Editing a nanobody against a bacterial response regulatory domain

The target is a bacterial response regulatory domain-containing protein: MKSILIVEDDSFLSDMYQTKFLSAGYDVRVADDGEQCLQALKDGFRPDVMLLDVVMPRMDGIELLAAVKKDDNFKNIPVILLTNLGQESDIKRGMEMGAVDYLVKAHFTPSEVARKVEEIMKTRG

The starting nanobody, numbered sequentially along its chain, is: QVKLQESGGGLVQPGGSLRLSCASSVPISIFDGIGWYRQAPGKQRELVAGISLGGSTYYADSVKGRFTISRDDAKNTVFLQMNSLTTEDTAVYYCNALILRGDDDAAYWGQGTQVTVSS

In silico complex, binder last:
Amino acid sequence: MKSILIVEDDSFLSDMYQTKFLSAGYDVRVADDGEQCLQALKDGFRPDVMLLDVVMPRMDGIELLAAVKKDDNFKNIPVILLTNLGQESDIKRGMEMGAVDYLVKAHFTPSEVARKVEEIMKTRG
Amino acid sequence: QVKLQESGGGLVQPGGSLRLSCASSVPISIFDGIGWYRQAPGKQRELVAGISLGGSTYYADSVKGRFTISRDDAKNTVFLQMNSLTTEDTAVYYCNALILRGDDDAAYWGQGTQVTVSS
Repeated sequence: MKSILIVEDDSFLSDMYQTKFLSAGYDVRVADDGEQCLQALKDGFRPDVMLLDVVMPRMDGIELLAAVKKDDNFKNIPVILLTNLGQESDIKRGMEMGAVDYLVKAHFTPSEVARKVEEIMKTRG
Repeated sequence: QVKLQESGGGLVQPGGSLRLSCASSVPISIFDGIGWYRQAPGKQRELVAGISLGGSTYYADSVKGRFTISRDDAKNTVFLQMNSLTTEDTAVYYCNALILRGDDDAAYWGQGTQVTVSS
């Protein structure tokens, strides 16, 4: 069973992603912010992929990515960034820090986001 | 067969209001999510607002406080109330409905309705 950690504070989007990935047979964990994300990892949840919204009210998602990639226990988790329009410098920084891909949320339906994640998992698995 | 039909677009002056409707040929309770996207000439499509079966809503930052999405399950219709319109809101607006289980494309689209904000 594949597992995914979704880091997204918007309840509509997280609900759509969660519904889609549960239907696809994933073990799904949702974190509303970076602190919940780091706590889940520290508690032993080891996702096969992370979906990380860089736009969150209380934490810079790029700083969260950096924390994950600096930790020897977590640095190999593939991270896909979710971004908003106008986030080009954050995208560049995140990709340089080792995110495997990014998606601009405004341009994709939640189904299209899930399909992209599935494509990435195919090429890595 | 699922069909979605948008209506309510048109020409409006800056500061004006429009109400878009998306009528579904099937009960909207079958969809996990319904959204409004817009596409201006030369730009990529963008999600403007969404509403889930459970009533959770999403709004793009550019429209927060001005647009309101709602649903009326008895009428099989989703609405987008658009207030305080600016020329940046000029676009074709599309209704999108998602079924997130199974292996179909998971998305149904209307044909779109033009909104033009011009003085």

All structures and binding changes here are computed, not measured.

The first variant carries S52L and L98F, and is predicted to fall far short of the starting design, which remains the incumbent. Binder S52, in CDR2, rests against target F12, while L98, in CDR3, lies against target T109 and P110. The variant cannot be placed reliably, but larger side chains may crowd these sites.

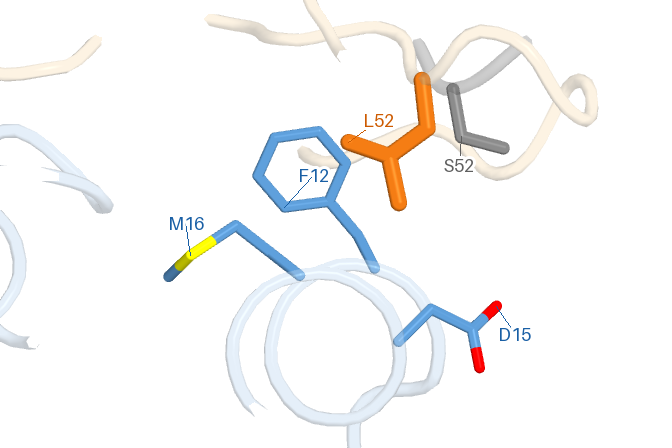
S52L beside target F12, D15 and M16, with the old side chain gray, the new one orange and the target blue. Each close-up shows one of several predicted models, with close polar atoms joined by dashes; the discussion ignores those that don't recur across predictions.

S52T with Y58S brings a predicted loss in binding. T52 keeps target F12 and adds D15. In CDR2, Y58 covers target F12 and L13, whereas serine gives up L13 and hydrogen-bonds to D10. Binder S56 also loses target F12, and L100 loses target T19. The new polar bond apparently cannot repay the lost packing.

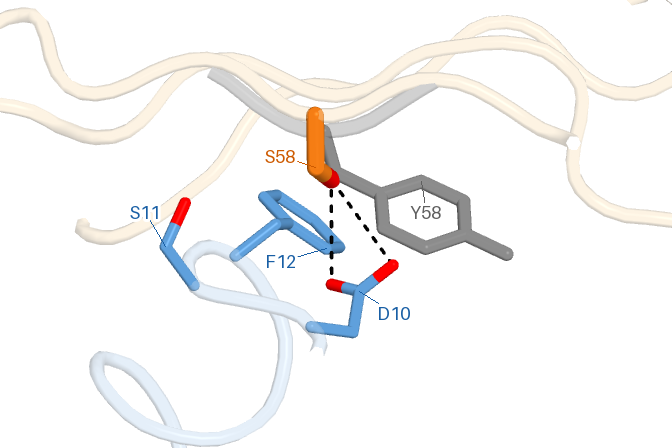
Y58S near target D10, S11 and F12, with the old binder laid onto the new pose.

With S56V, N96K, L98F and L100W, predicted affinity drops sharply. In the incumbent, S56 meets target F12, N96 grazes target T109, and L100 lies across target M16, T19 and K20. No dependable pose emerges, though three enlarged CDR3 side chains could be hard to accommodate.

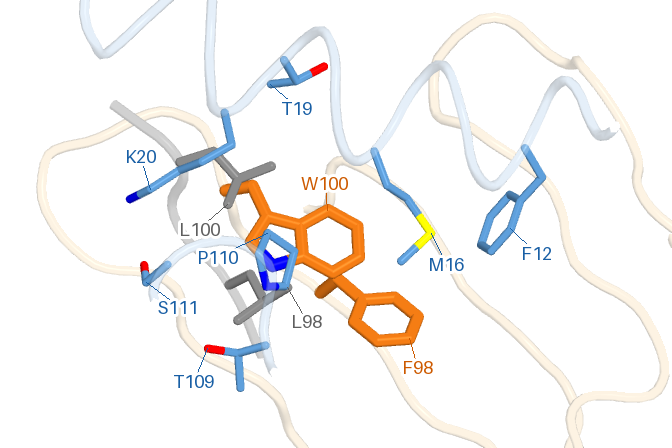
L100W and L98F among target F12, M16, T19, K20, T109 and P110.

Swapping in D32Y, Y58S, L100I and D105N is expected to leave a much weaker binder. D32 in CDR1 brushes target M16 and T19, and D105 in CDR3 brushes target S111 and R115. Two negative charges and the Y58 ring disappear together, and without a trustworthy pose their effects cannot be separated.

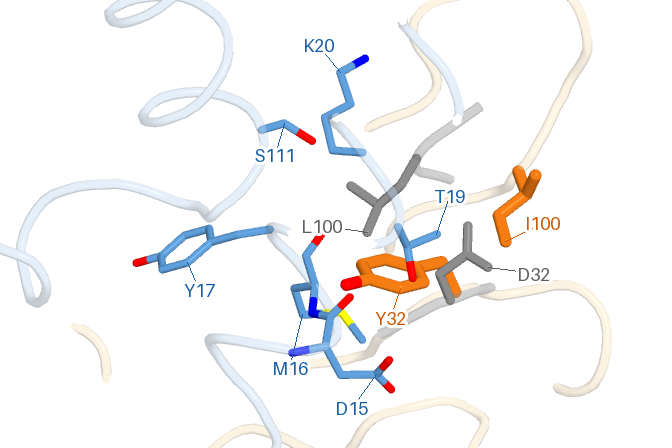
L100I and D32Y, laid onto the incumbent's pose, near target M16, T19 and K20.

As for G50E with N96Y, modelled binding is far looser. Binder G50, in CDR2, only skims target F12, as N96 does target T109. The new arrangement is uncertain, but glutamate would plausibly put bulk and charge beside a nonpolar ring.

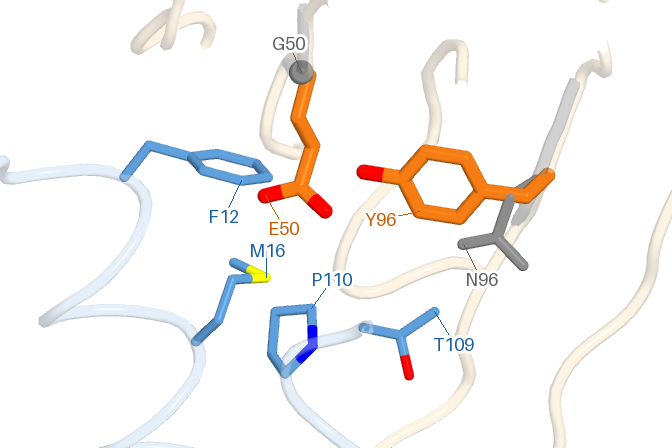
G50E and N96Y, laid onto the incumbent's pose, near target F12, M16, T109 and P110.

Carrying Y58N and L100P, the binder is predicted to be severely impaired. Asparagine removes the ring covering target F12 and L13, while proline replaces the leucine on target M16, T19 and K20 and constrains the backbone. No reliable complex shows which matters more.

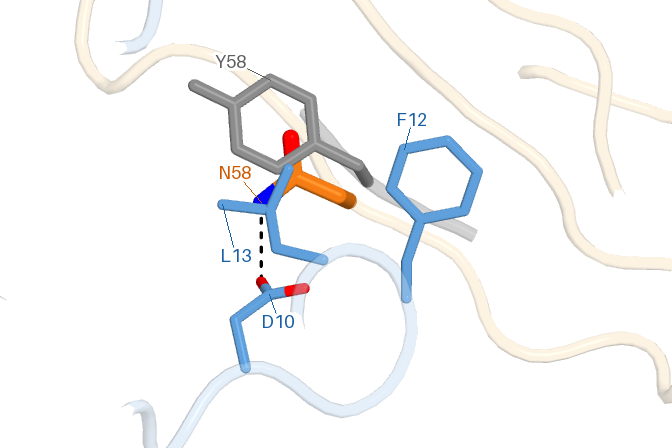
Y58N beside target D10, F12 and L13.

Next comes the binder with S52I and D105H, predicted to underperform the incumbent by a wide margin. Isoleucine adds branched bulk beside target F12, and histidine removes a negative charge near target R115. Either could hurt, but the variant's contacts cannot be assigned.

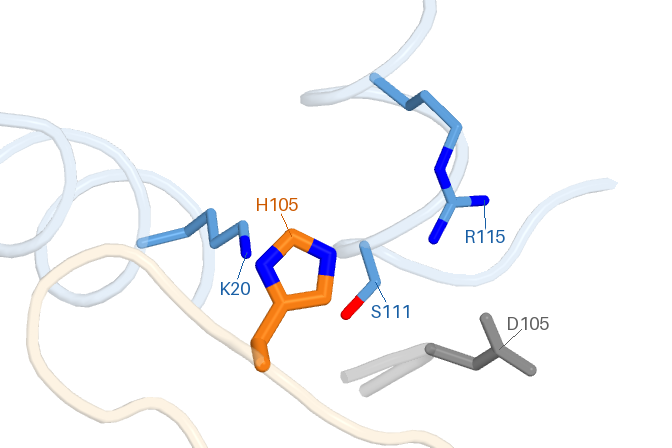
D105H, laid onto the incumbent's pose, near target K20, S111 and R115.

For Y58R with L100I, the computed consequence is a large loss, with no settled pose. A flexible, charged arginine may cover target F12 and L13 less well than tyrosine, while isoleucine changes the shape presented to target M16, T19 and K20.

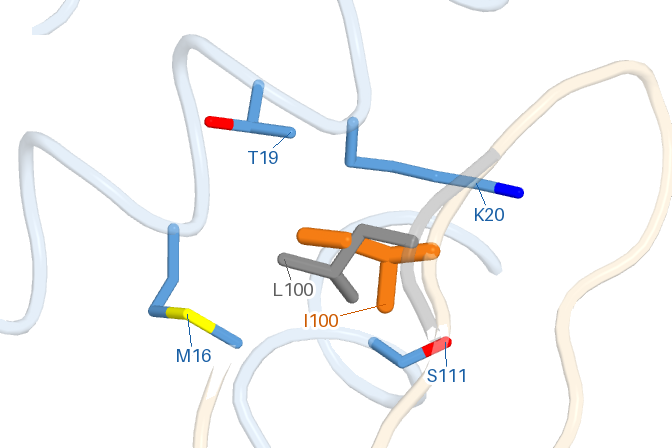
L100I beside target M16, T19, K20 and S111.

With the CDR3 edits L98I and A106S, predicted affinity goes down. L98 sits against target T109 and P110, but I98 only grazes them and S111. Binder position 106 makes no lasting contact either way, so isoleucine, which branches closer to the backbone, may fit less well in this version of the loop.

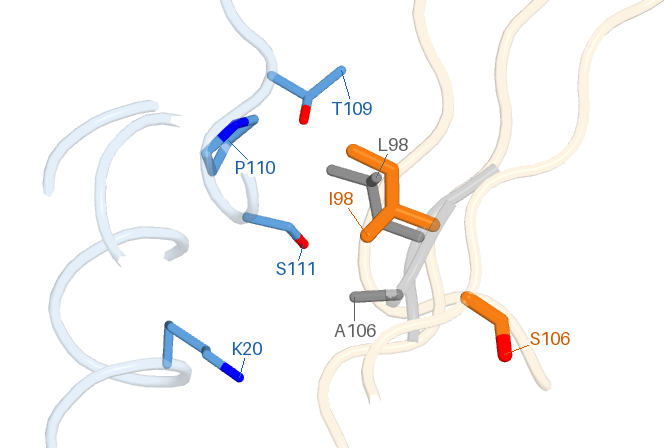
Binder edits L98I and A106S, with target K20, T109, P110 and S111.

Swapping in G50I and Y58L is expected to weaken binding greatly. Isoleucine adds bulk where glycine just reaches target F12, and leucine replaces the flat ring over target F12 and L13. The variant finds no convincing placement, which suggests that nonpolar character alone is not enough for this patch.

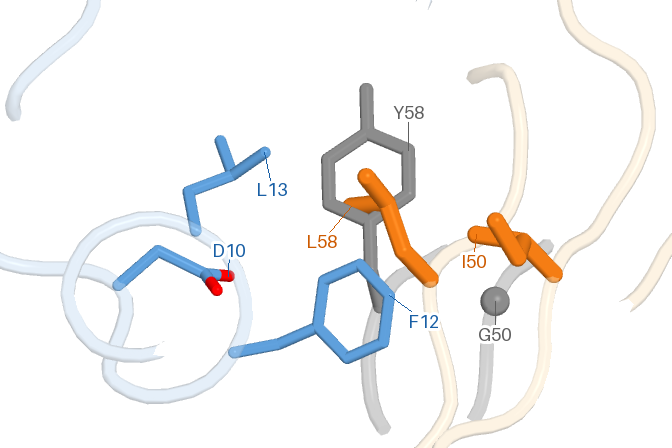
Y58L and G50I beside target D10, F12 and L13.

With G54K, S56N, D103G and A106S, the binder is predicted to hold the target more tightly. In CDR2, G54 has no stable partner, whereas K54 lies against target D15 and forms a salt bridge with it. N56 keeps target F12 and adds S11. In CDR3, G103 just reaches target S23, and S106 stays unengaged. The CDR2 contacts are the likeliest explanation, though no edit is isolated. All four pass into the new incumbent.

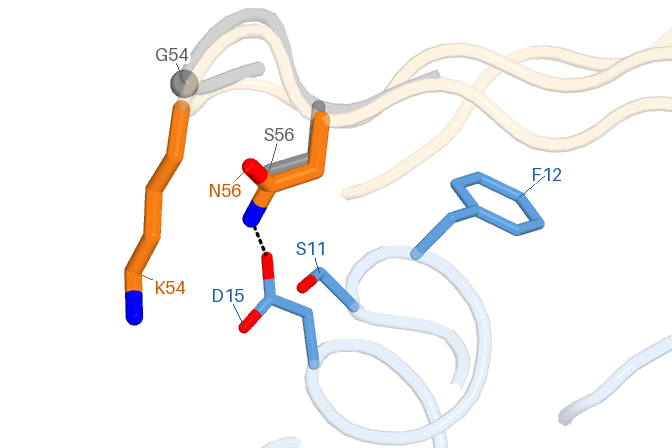
S56N and G54K beside target S11, F12 and D15.

Carrying I30S and L98I, the binder is impaired in modelled binding, and the incumbent stays. Position 30, in CDR1, has no lasting target contact with either side chain. I98 keeps target P110 but loses the packing that leucine has with T109. That loss may account for the result, although an indirect effect of I30S cannot be excluded.

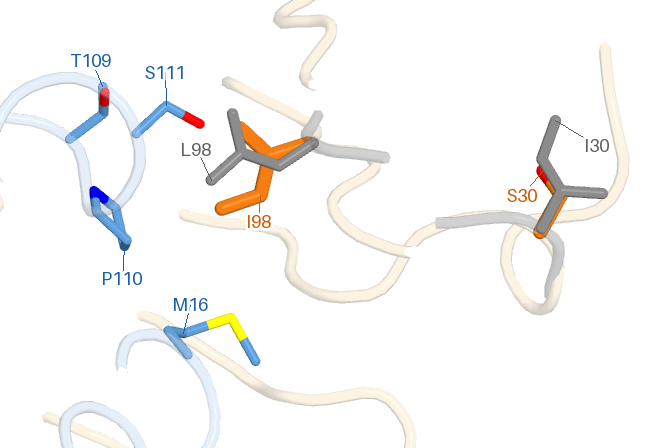
L98I and I30S, with target M16, T109, P110 and S111.

The variant with I99L and A107Y is predicted to outperform the incumbent. Neither CDR3 position engages the target steadily, before or after. Elsewhere, however, binder D32 settles against target M16, and binder L98 gains target F12 and M16. The edits may therefore act indirectly, by adjusting how the loop sits. Both are carried forward.

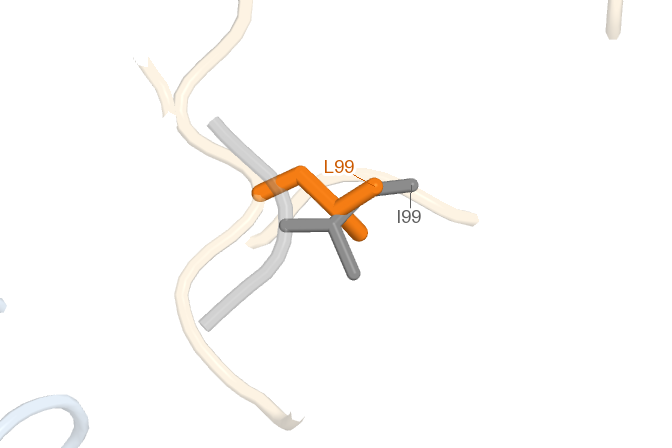
I99L, with no target residue close enough to be drawn.

For L98I with L100P, the computed consequence is a gain. I98 keeps the leucine's contacts with target F12, M16 and P110. L100 lies against target M16, T19, K20 and P110 and hydrogen-bonds through its backbone to S23, and proline gives all of this up. Binder K54 also loses its packing with target D15, as does binder R101 with target T19. In exchange, framework Y37 meets target F108 and hydrogen-bonds to its backbone, and binder N56 hydrogen-bonds to target D15.

Proline may stiffen CDR3 in a shape that seats the rest of the interface better, but the contacts at the edited positions do not explain the gain. Each edit appears earlier in losing variants, so its value probably depends on the surrounding sequence. Both join the incumbent.

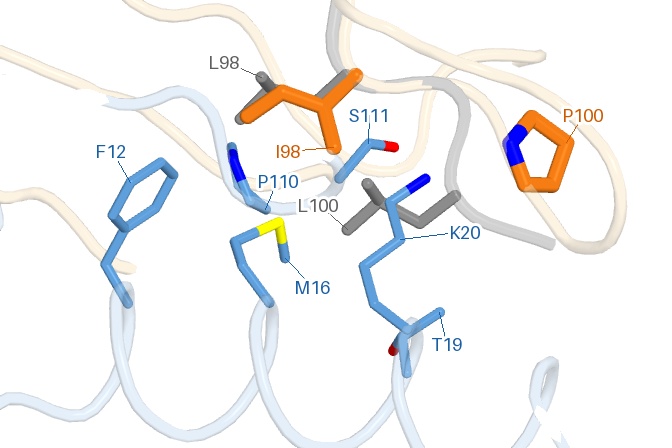
L98I and L100P among target F12, M16, T19, K20 and P110.

With Y58R and P100L, predicted affinity falls steeply. Y58 covers target D10, F12 and L13, whereas arginine forms a salt bridge with D10 and keeps F12 but loses L13. The restored L100 regains target M16, T19 and K20. The binder shifts, with S52 and K54 gaining contacts to target D15 while Y37 loses its hold on target F108 and T109. The added contacts apparently do not make up for the lost ring and the disturbed framework.

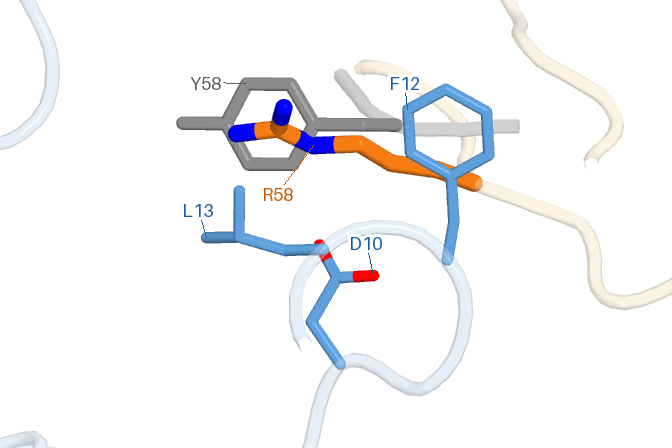
Y58R beside target D10, F12 and L13.

Swapping in S52Y and Y58P is expected to leave a far weaker binder. Tyrosine puts a large ring where serine fits against target F12, and proline removes the ring over target D10, F12 and L13. Crowding and a distorted CDR2 backbone are both plausible, but the modelled complex is too uncertain to tell.

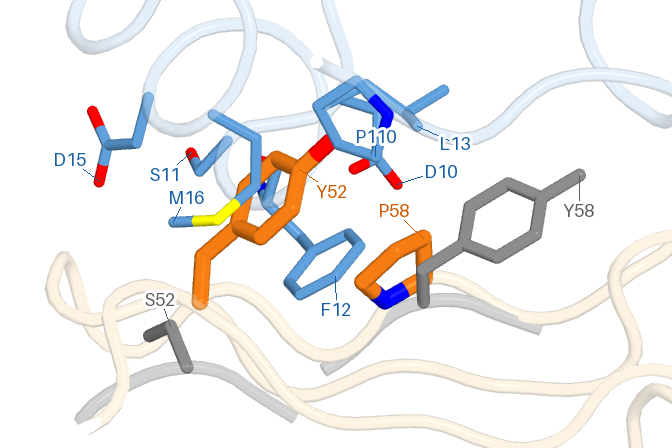
S52Y and Y58P, laid onto the incumbent's pose, near target D10, F12, L13 and D15.

The best design carries G54K, S56N, L98I, I99L, L100P, D103G, A106S and A107Y. It is predicted to bind far better than the start, with a confidently modelled interface. Its sequence is: QVKLQESGGGLVQPGGSLRLSCASSVPISIFDGIGWYRQAPGKQRELVAGISLKGNTYYADSVKGRFTISRDDAKNTVFLQMNSLTTEDTAVYYCNAILPRGGDDSYYWGQGTQVTVSS

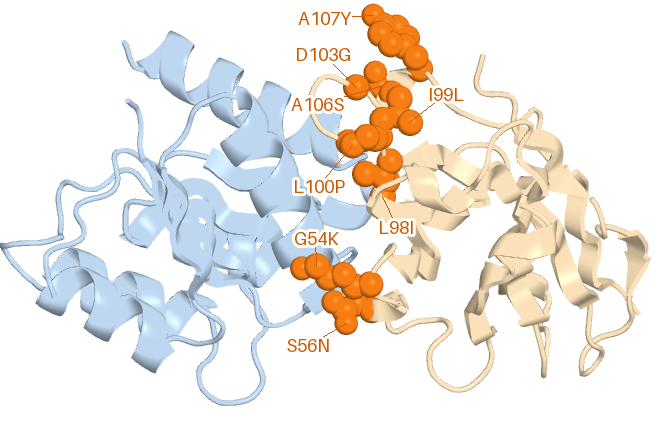
The whole final complex, with the target pale blue, the binder pale orange and the side chains that differ from the start as orange spheres.

The predictions favor a binder that covers the target's nonpolar patch at F12, L13 and M16 without crowding it. That means tyrosine at binder position 58, small residues at 50 and 52, and an aliphatic side chain at 98 that also reaches target P110. Isoleucine at 98 is favored only alongside proline at 100 in the already edited CDR3. At the edge of the patch, binder K54 and N56 offer a positive charge and a hydrogen bond to target D15.

The framework carries another part of the modelled interface, with binder Y37, Q44, R45, L47 and W109 holding the target stretch from A106 to T109 through packing and hydrogen bonds. None of these positions is varied. In CDR3, the final model pairs the acidic binder residues D104 and D105 with target R115 and K20 respectively, and binder S106 hydrogen-bonds to target R115.

The predictions disfavor variants that replace binder Y58, enlarge positions 50, 52 or 96, put aromatic rings at 98 or 100, or remove the charge at 105. Since every variant combines edits, these are patterns across variants rather than isolated effects of single residues.